# Designing an antibody Fv against a DUF433 protein

The target was a DUF433 domain-containing protein from the Patescibacteria group: MKSNIVKDPDILEGTPVVLGTRIPVSRILFLFKQGYTIDEISLEYPQLSEKIVASVLEEIAENYGSKTA

The starting Fv, numbered sequentially along each chain, was: VH: QITLKESGPTLVKPTQTLTLTCSFSGFSLSTPGVGVGWIRQPPGKALEWLALINYKGRTLHTTSLKTRLTISKDTSKNQVVLTMTNMDPVDTATYYCAREVLLDDSVDHVFDIWGQGTTVTVSS VL: ELVLTQPPSVSAAPGQKVTISCSGSSSNSGIAEVSWYQQLPGTAPKLLIYDNSKRPSGIPDRFSGSKSGTSATLGITGLQTGDEADYYCGTREIGSLRTVFGGGTELTVL

Backbone model:
Amino acid sequence: MKSNIVKDPDILEGTPVVLGTRIPVSRILFLFKQGYTIDEISLEYPQLSEKIVASVLEEIAENYGSKTA
Amino acid sequence: QITLKESGPTLVKPTQTLTLTCSFSGFSLSTPGVGVGWIRQPPGKALEWLALINYKGRTLHTTSLKTRLTISKDTSKNQVVLTMTNMDPVDTATYYCAREVLLDDSVDHVFDIWGQGTTVTVSS
Amino acid sequence: ELVLTQPPSVSAAPGQKVTISCSGSSSNSGIAEVSWYQQLPGTAPKLLIYDNSKRPSGIPDRFSGSKSGTSATLGITGLQTGDEADYYCGTREIGSLRTVFGGGTELTVL
């Protein structure tokens, strides 16, 4: 399955990041929890298009109910 | 040309509320990606981050002081205001405001320009 | 809670090289990009290094930075007496975006 979320031991000790970046997925989640809209998150991280931010948030929501290692 | 300057009382009594103003020039807090933060430093001790407000008015506060801190802005006056309630002698420190920005090709925001600081003593 | 640990002091002679370490610990995740700040006696901090190793305009290349895993290092070559200062590492917590500073390192140039 292709994903915009990757874990690489050489990037932030395996912390989930957005594909092609060093931006932690948890930072996107934190901003979203604080009430930031997708466009506001994209302005905070110009490397991330609104489509990528939306895709990351959707992927997180999809994986909430599944168990993976 | 970018400057920030802290102003407010230099002496407060325990239990009083401290209000500090950061007045800045050379940039606007309406610019995307820009924020202003407050950092304090007790005499002879380390820097302690307190709070941040960004161009959208979103705020962050250090967890231990969250109930005592309020940060607000007046973009038209180029000012950010920090309010800290229930002051105690342990809050004696130099208080700095600083601009937070995303520098060229950087991954994260940093405090690139700092004010000179204002020393606040909390004593009866 | 993220803690950044620095040695309390380091010293070296003029012209020498010194390194200052910054070791992070976090129960939840890695340590994000590290910045370094110089605080000359009686003055406000000044940004010295950002993004682990990048220098803002006006910072000479004898100041360098690196990061490996959860540890970062500030290197200063060609030490001058004007480099006597406190040096702080800083980072933003990955999950909360709150800034954390290290305890600071006092550099003495003997």
């Amino acid at each position: 399955m292709k994903s915009n979320i990757v874990k690489d031991p050489d990037i932030l000790e395996g912390t989930p990041v957005v594909l092609g970046t060093r931006i932690p997925v948890s930072r996107i989640l934190f901003l979203f929890k604080q009430g930031y809209t997708i466009d506001e998150i994209s302005l905070e991280y110009p490397q991330l298009s609104e489509k990528i931010v939306a895709s990351v948030l959707e992927e997180i929501a999809e994986n909430y109910g599944s168990k993976t290692a | 040309q970018i400057t920030l300057k802290e102003s407010g009382p230099t002496l407060v009594k325990p239990t009083q509320t401290l209000t500090l103003t950061c007045s800045f020039s050379g940039f606007s807090l309406s610019t995307p990606g820009v924020g202003v933060g407050w950092i304090r430093q007790p005499p002879g001790k380390a820097l302690e981050w307190l709070a941040l407000i960004n161009y959208k008015g979103r705020t962050l506060h250090t967890t231990s002081l969250k109930t005592r801190l309020t940060i607000s802005k007046d973009t038209s006056k180029n000012q950010v205001v920090l309010t800290m309630t229930n002051m105690d002698p342990v809050d004696t420190a130099t208080y700095y405001c600083a601009r937070e920005v995303l520098l060229d090709d950087s991954v994260d925001h940093v405090f690139d320009i700092w004010g000179q600081g204002t020393t606040v003593t909390v004593s009866s | 809670e993220l803690v950044l640990t620095q040695p309390p002091s380091v010293s070296a002679a003029p012209g020498q090289k010194v390194t200052i370490s910054c070791s992070g610990s976090s129960s939840n995740s890695g340590i994000a990009e590290v910045s370094w700040y110089q605080q000359l006696p009686g003055t406000a901090p000044k940004l010295l290094i950002y993004d682990n190793s990048k220098r803002p305009s006006g910072i000479p290349d004898r100041f360098s930075g690196s990061k490996s895993g959860t540890s970062a290092t500030l290197g200063i070559t060609g030490l001058q007496t004007g480099d006597e200062a406190d040096y702080y590492c800083g980072t933003r917590e990955i999950g909360s975006l709150r800034t954390v500073f290290g305890g600071g390192t006092e550099l003495t140039v003997l």

All structures and binding effects described here were predicted by computer, not measured.

## CDR-H2 and the light-chain loops

Step 1 made VH K56Q + VH R58H in CDR-H2, and the predicted effect on binding was favorable. Both original residues had formed salt bridges with target E40. The glutamine still packed against E40, while the histidine hydrogen-bonded to it and stayed against target Y36. This acidic patch apparently did not need a countercharge. The pair became part of the baseline, the best design so far.

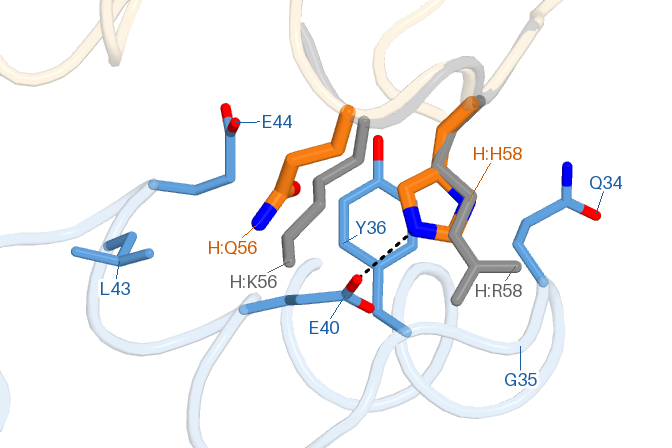
VH K56Q + VH R58H near target Y36 and E40, with old side chains in gray, new ones in orange and target residues in blue. The close-ups each come from a single predicted structure, whose polar contacts are dashed; the discussion ignores those that don't recur across predictions.

In step 2, VH D104G + VL L97W left the predicted association about the same, so the baseline stood. VH position 104, in CDR-H3, made no lasting contact with either side chain. In CDR-L3, the tryptophan kept the leucine's contacts with target R27 and F30 and exchanged L31 for P24. Gains and losses elsewhere may have cancelled out.

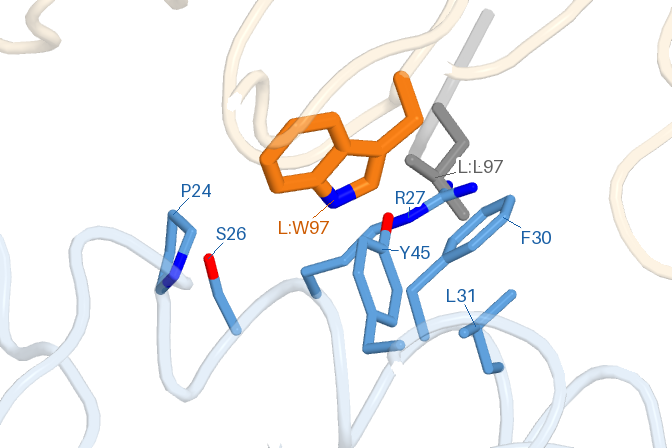
VL L97W with target P24, R27, F30 and L31.

Modelling VL A32L + VL L97W in step 3 suggested better binding, and both were kept. In CDR-L1, the alanine had only grazed the target, whereas leucine reached L12 and P24, a good hydrophobic match. The tryptophan spread over target P24, S26, R27 and F30. Since it had brought no net gain in step 2, the leucine or the combination probably mattered.

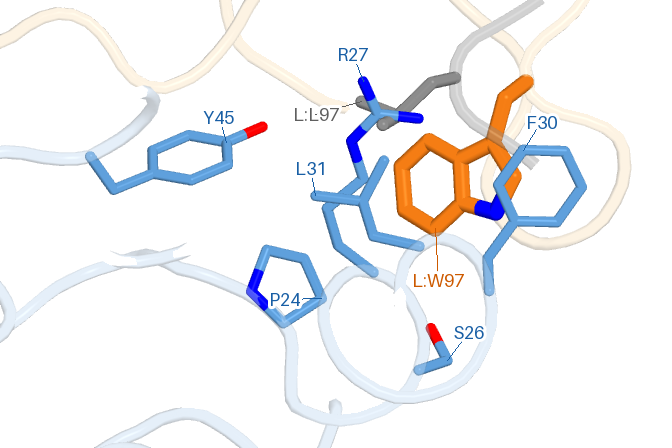
VL L97W with target P24, S26, R27 and F30.

## CDR-H1 and CDR-H3 near target E44

Step 4 tested VH G35E alone, in CDR-H1. The variant was predicted to bind more strongly than the baseline and replaced it. The glycine had made no lasting contact, and the glutamate sat near target E44, where like charges should repel. VH L102 gained packing against E44, while VH H109 lost its hydrogen bond to it. These contacts did not readily explain the gain.

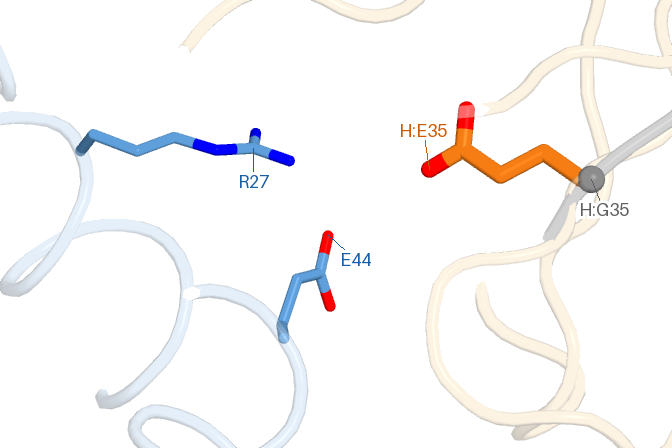
VH G35E with target R27 and E44.

Step 5 changed CDR-H3 with VH D105Q + VH V107F + VH H109Y. The computed verdict was a roughly equivalent binder, which was not kept. VH position 105 retained a backbone hydrogen bond to target Q47. The phenylalanine added Q47 to the valine's contacts with target R22 and I23, and the tyrosine hydrogen-bonded to E44, which the histidine had only brushed. Extra contacts alone were evidently not enough.

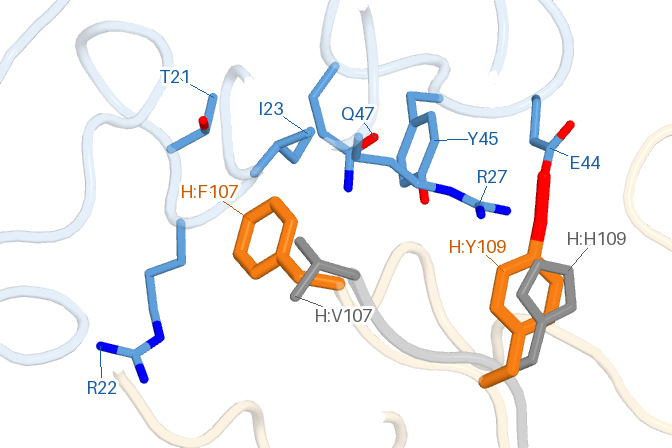
VH V107F + VH H109Y with target R22, I23, E44 and Q47.

## The loops around target F30 and Y36

After VH E35G + VH H58R + VL W97L in step 6, the modelled interface was far less stable, and these three reversions were discarded. The glycine removed the like-charge pairing with target E44. The arginine regained its salt bridge to E40 and, like the histidine, contacted Q34 and Y36. The leucine, however, held only target R27 out of the tryptophan's broad patch, and the Fv shifted on the target. Better charge pairing seemingly could not make up for lost packing.

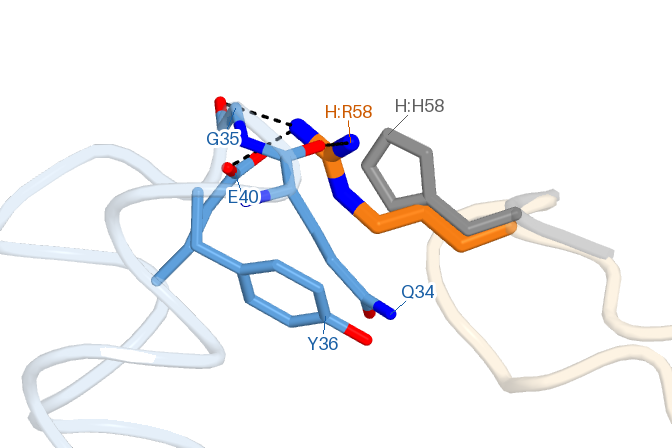
VH H58R with target Q34, G35, Y36 and E40, the old binder superimposed on the new pose.

Step 7 made only VH H58R + VL W97L, with a strongly unfavorable predicted effect, so the baseline stayed. The arginine again paired with target E40, and the leucine lay on R27, F30 and L31, giving up P24 and S26. The Fv moved again, and VH Y55 and VH Q56 came off target Y36. Because VH E35 remained, these two reversions were enough for a large loss.

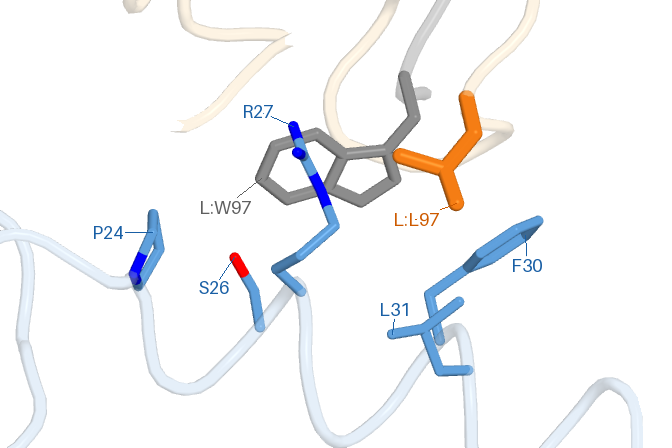
VL W97L with target P24, S26, R27, F30 and L31.

In step 8, VH H58R + VH H109W greatly weakened the predicted association and was dropped. VH H58 had rested on target Q34 and Y36, while VH H109 had only skimmed R27 and E44. The variant could not be placed reliably on the target, so its contacts offered no explanation. Retaining VL W97 did not protect it.

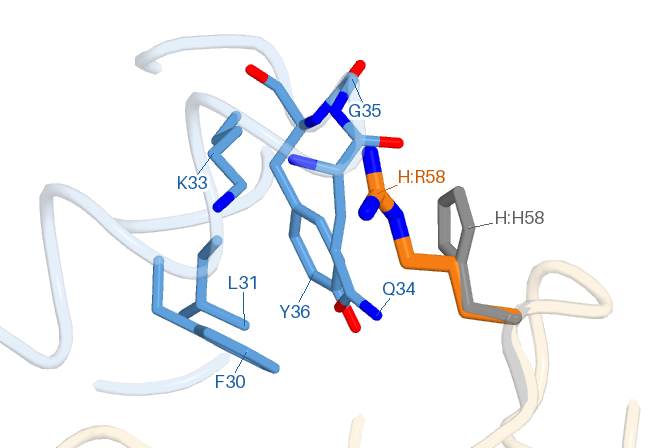
VH H58R near target F30, Q34 and Y36, the variant superimposed on the earlier design's pose.

Modelling VH H58R + VL I94K + VL W97L in step 9 suggested much poorer binding, and none was kept. The lysine in CDR-L3 made only glancing contact, like the isoleucine before it. Otherwise the picture resembled step 7: the arginine paired with target E40, the leucine covered less than the tryptophan (here R27 and L31), and the Fv shifted. Arginine at VH 58 was a recurring suspect, though never tested alone.

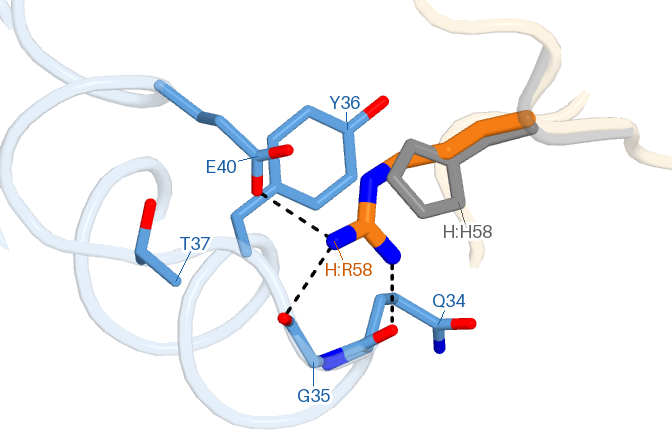
VH H58R with target Q34, Y36 and E40, the old binder overlaid on the new pose.

Step 10 tested VH P32W + VL W97Y, a variant predicted to bind far less strongly than the baseline and set aside. The proline, in CDR-H1, had lightly touched target L43, and VL W97 had covered the patch from P24 to F30. No trustworthy arrangement of the complex emerged, so added bulk in CDR-H1 and a smaller ring in CDR-L3 both remained possible causes.

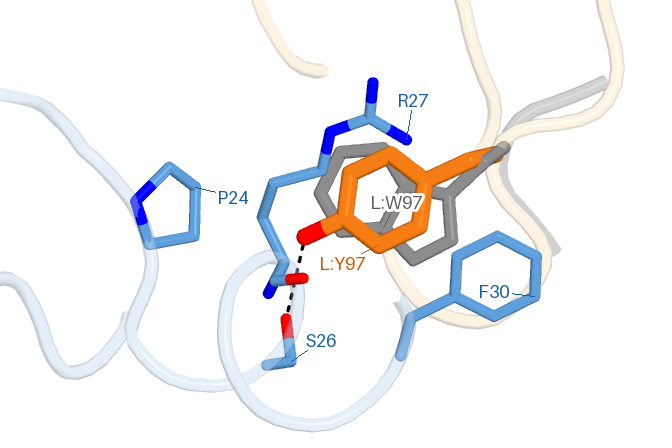
VL W97Y with target P24, S26, R27 and F30.

## Target E40 and the surrounding contacts

Step 11 made VH H58Y + VL I94S. The computed verdict was an improved binder, which became the baseline. Where the histidine had engaged target Q34 and Y36, the tyrosine lay against G35, Y36 and E40, hydrogen-bonding to E40 and the G35 backbone. VH Y55 and VH Q56 also gained hydrogen bonds to the target backbone. The serine remained peripheral, so a better-seated CDR-H2 was a plausible cause, although neither mutation was isolated.

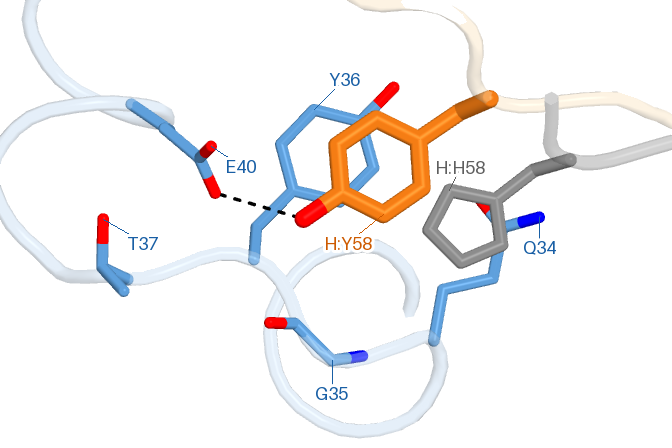
VH H58Y with target Q34, G35, Y36 and E40.

After VH Y58H + VH L102M + VL E93D in step 12, the modelled interface was plausibly more stable, and all three were carried forward. The histidine gave up target G35 but kept the packing on Y36 and E40 and the hydrogen bond to E40. In CDR-H3, the flexible methionine reached target E44 as well as the leucine's partner, Y45. VL position 93, in CDR-L3, made no lasting contact before or after. Elsewhere, VH D108 gained a salt bridge to target R27. Since swaps in both directions had accompanied gains, either ring seemed acceptable at VH 58.

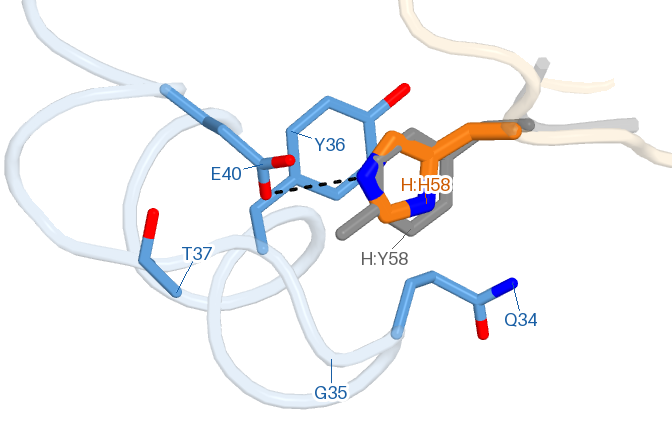
VH Y58H with target G35, Y36 and E40.

## CDR-H2 and the light-chain side of the site

Step 13 combined VH H58M + VH H109Y + VL L32Q, and the predicted effect was strongly unfavorable, leaving the baseline in place. The mutations removed a ring from target Y36 and E40 and made the side chain facing T15 and P24 polar. The new complex was too uncertain to interpret. VH H109Y had been tolerated in step 5, which cast more suspicion on the other two.

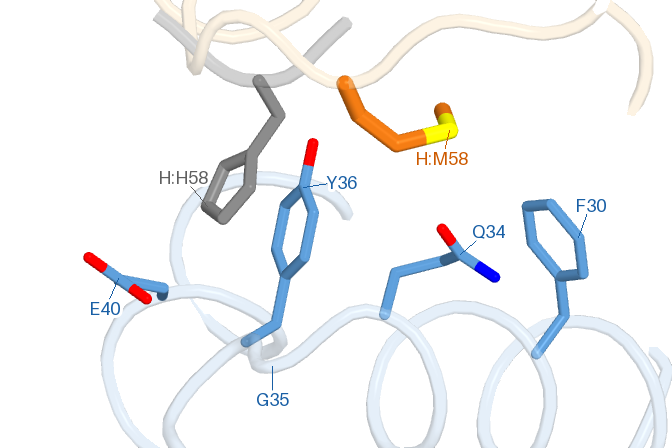
VH H58M with target Q34, Y36 and E40.

In step 14, VH N54S + VH T59V, both in CDR-H2, weakened the predicted association and was not kept. The asparagine had hydrogen-bonded to target Y36, which the shorter serine hardly reached. Threonine and valine alike only brushed target Q34, and VH H58 lost its packing on E40. The missing hydrogen bond was a likely contributor.

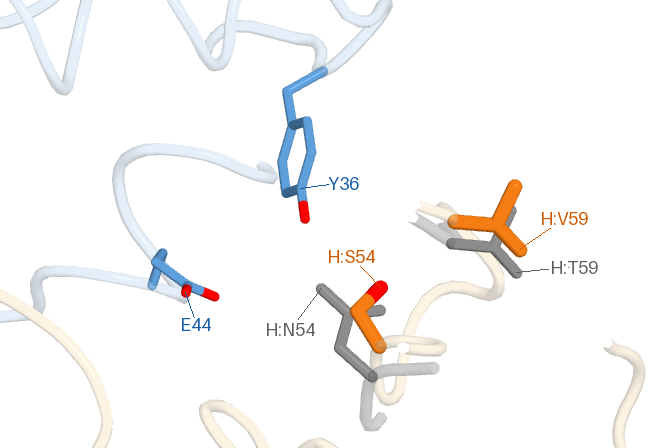
VH N54S + VH T59V with target Y36 and E44.

Modelling VH Q56N + VL L32Y in step 15 suggested much poorer binding, so both were dropped. The asparagine hydrogen-bonded to the side chain of target E40, where the glutamine had reached its backbone. The tyrosine added target L12 to the leucine's T15 and P24. Farther away, VH L60 came off target F30 and VH D105 lost a salt bridge to R22, so the changes in size may have disturbed the wider fit.

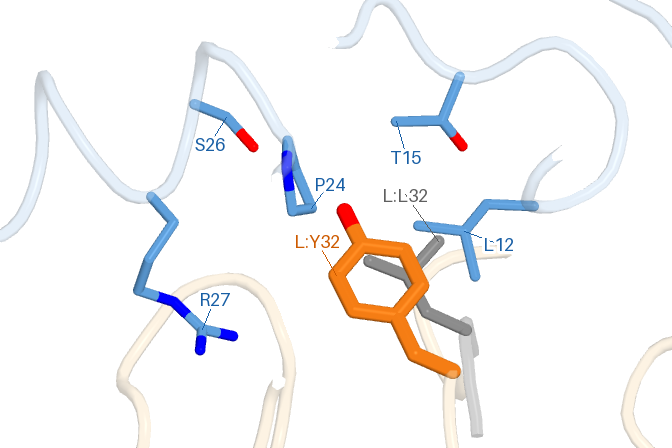
VL L32Y with target L12, T15 and P24.

Step 16 tested VH Q56K + VL K54E, a variant predicted to bind far less strongly than the baseline and discarded. VL position 54, in CDR-L2, had no stable target contact in either form. The new lysine formed a salt bridge with target E40, but the glutamine's hydrogen bond to the E40 backbone disappeared. So did those from VH H58 to E40 and from VH Y55 to the E44 backbone. The lysine probably disrupted this network, although a longer-range effect of the VL charge reversal could not be excluded.

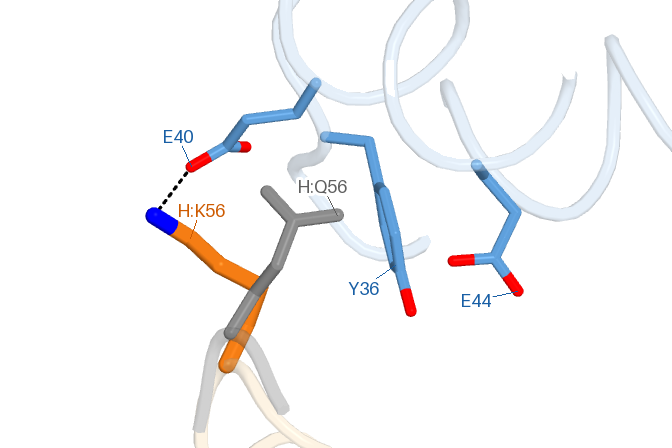
VH Q56K with target Y36, E40 and E44.

## The interface as a whole

The best design came from step 12. It carried VH G35E + VH K56Q + VH R58H + VH L102M and VL A32L + VL E93D + VL I94S + VL L97W, and was predicted to bind far better than the start, with a confidently modelled interface.

Its sequence was: VH: QITLKESGPTLVKPTQTLTLTCSFSGFSLSTPGVEVGWIRQPPGKALEWLALINYQGHTLHTTSLKTRLTISKDTSKNQVVLTMTNMDPVDTATYYCAREVMLDDSVDHVFDIWGQGTTVTVSS VL: ELVLTQPPSVSAAPGQKVTISCSGSSSNSGILEVSWYQQLPGTAPKLLIYDNSKRPSGIPDRFSGSKSGTSATLGITGLQTGDEADYYCGTRDSGSWRTVFGGGTELTVL

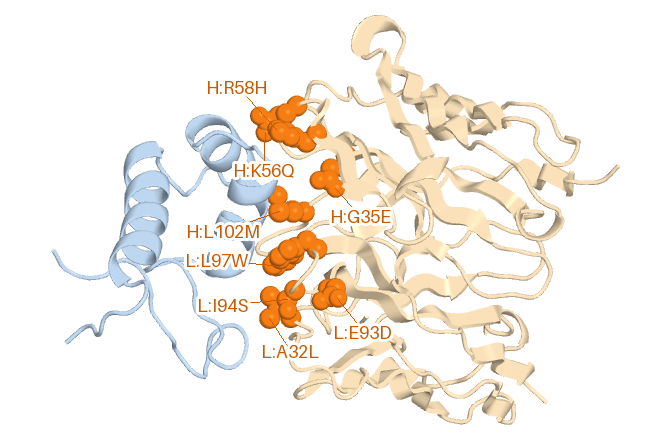
The whole final complex, with the target in pale blue, the binder in pale orange and side chains that differ from the start as orange spheres.

Around target Y36, E40 and E44, the predictions favored neutral side chains that pack and hydrogen-bond: VH N54, VH Y55, VH Q56, and histidine or tyrosine at VH 58. Around target P24 and F30, they favored hydrophobic cover from VL L32 and VL W97, supported by VH L60 and VH V107.

In the best model, VH M102 lay against target E44 and Y45, and acidic residues met the target's arginines: VH D105, VL E33 and VL D51 at R22, and VH D108 at R27. Glutamate at VH 35 was also favored, for reasons the contacts left unclear.

The predictions argued against arginine at VH 58 or lysine at VH 56, despite their salt bridges to target E40. They also disfavored variants with shorter side chains at VH 54 or VH 56, smaller ones at VL 97, or glutamine or tyrosine at VL 32. These preferences came from combined mutations, but together they pointed to a binder that keeps its CDR-H2 hydrogen bonds and its light-chain hydrophobic packing in place at the same time.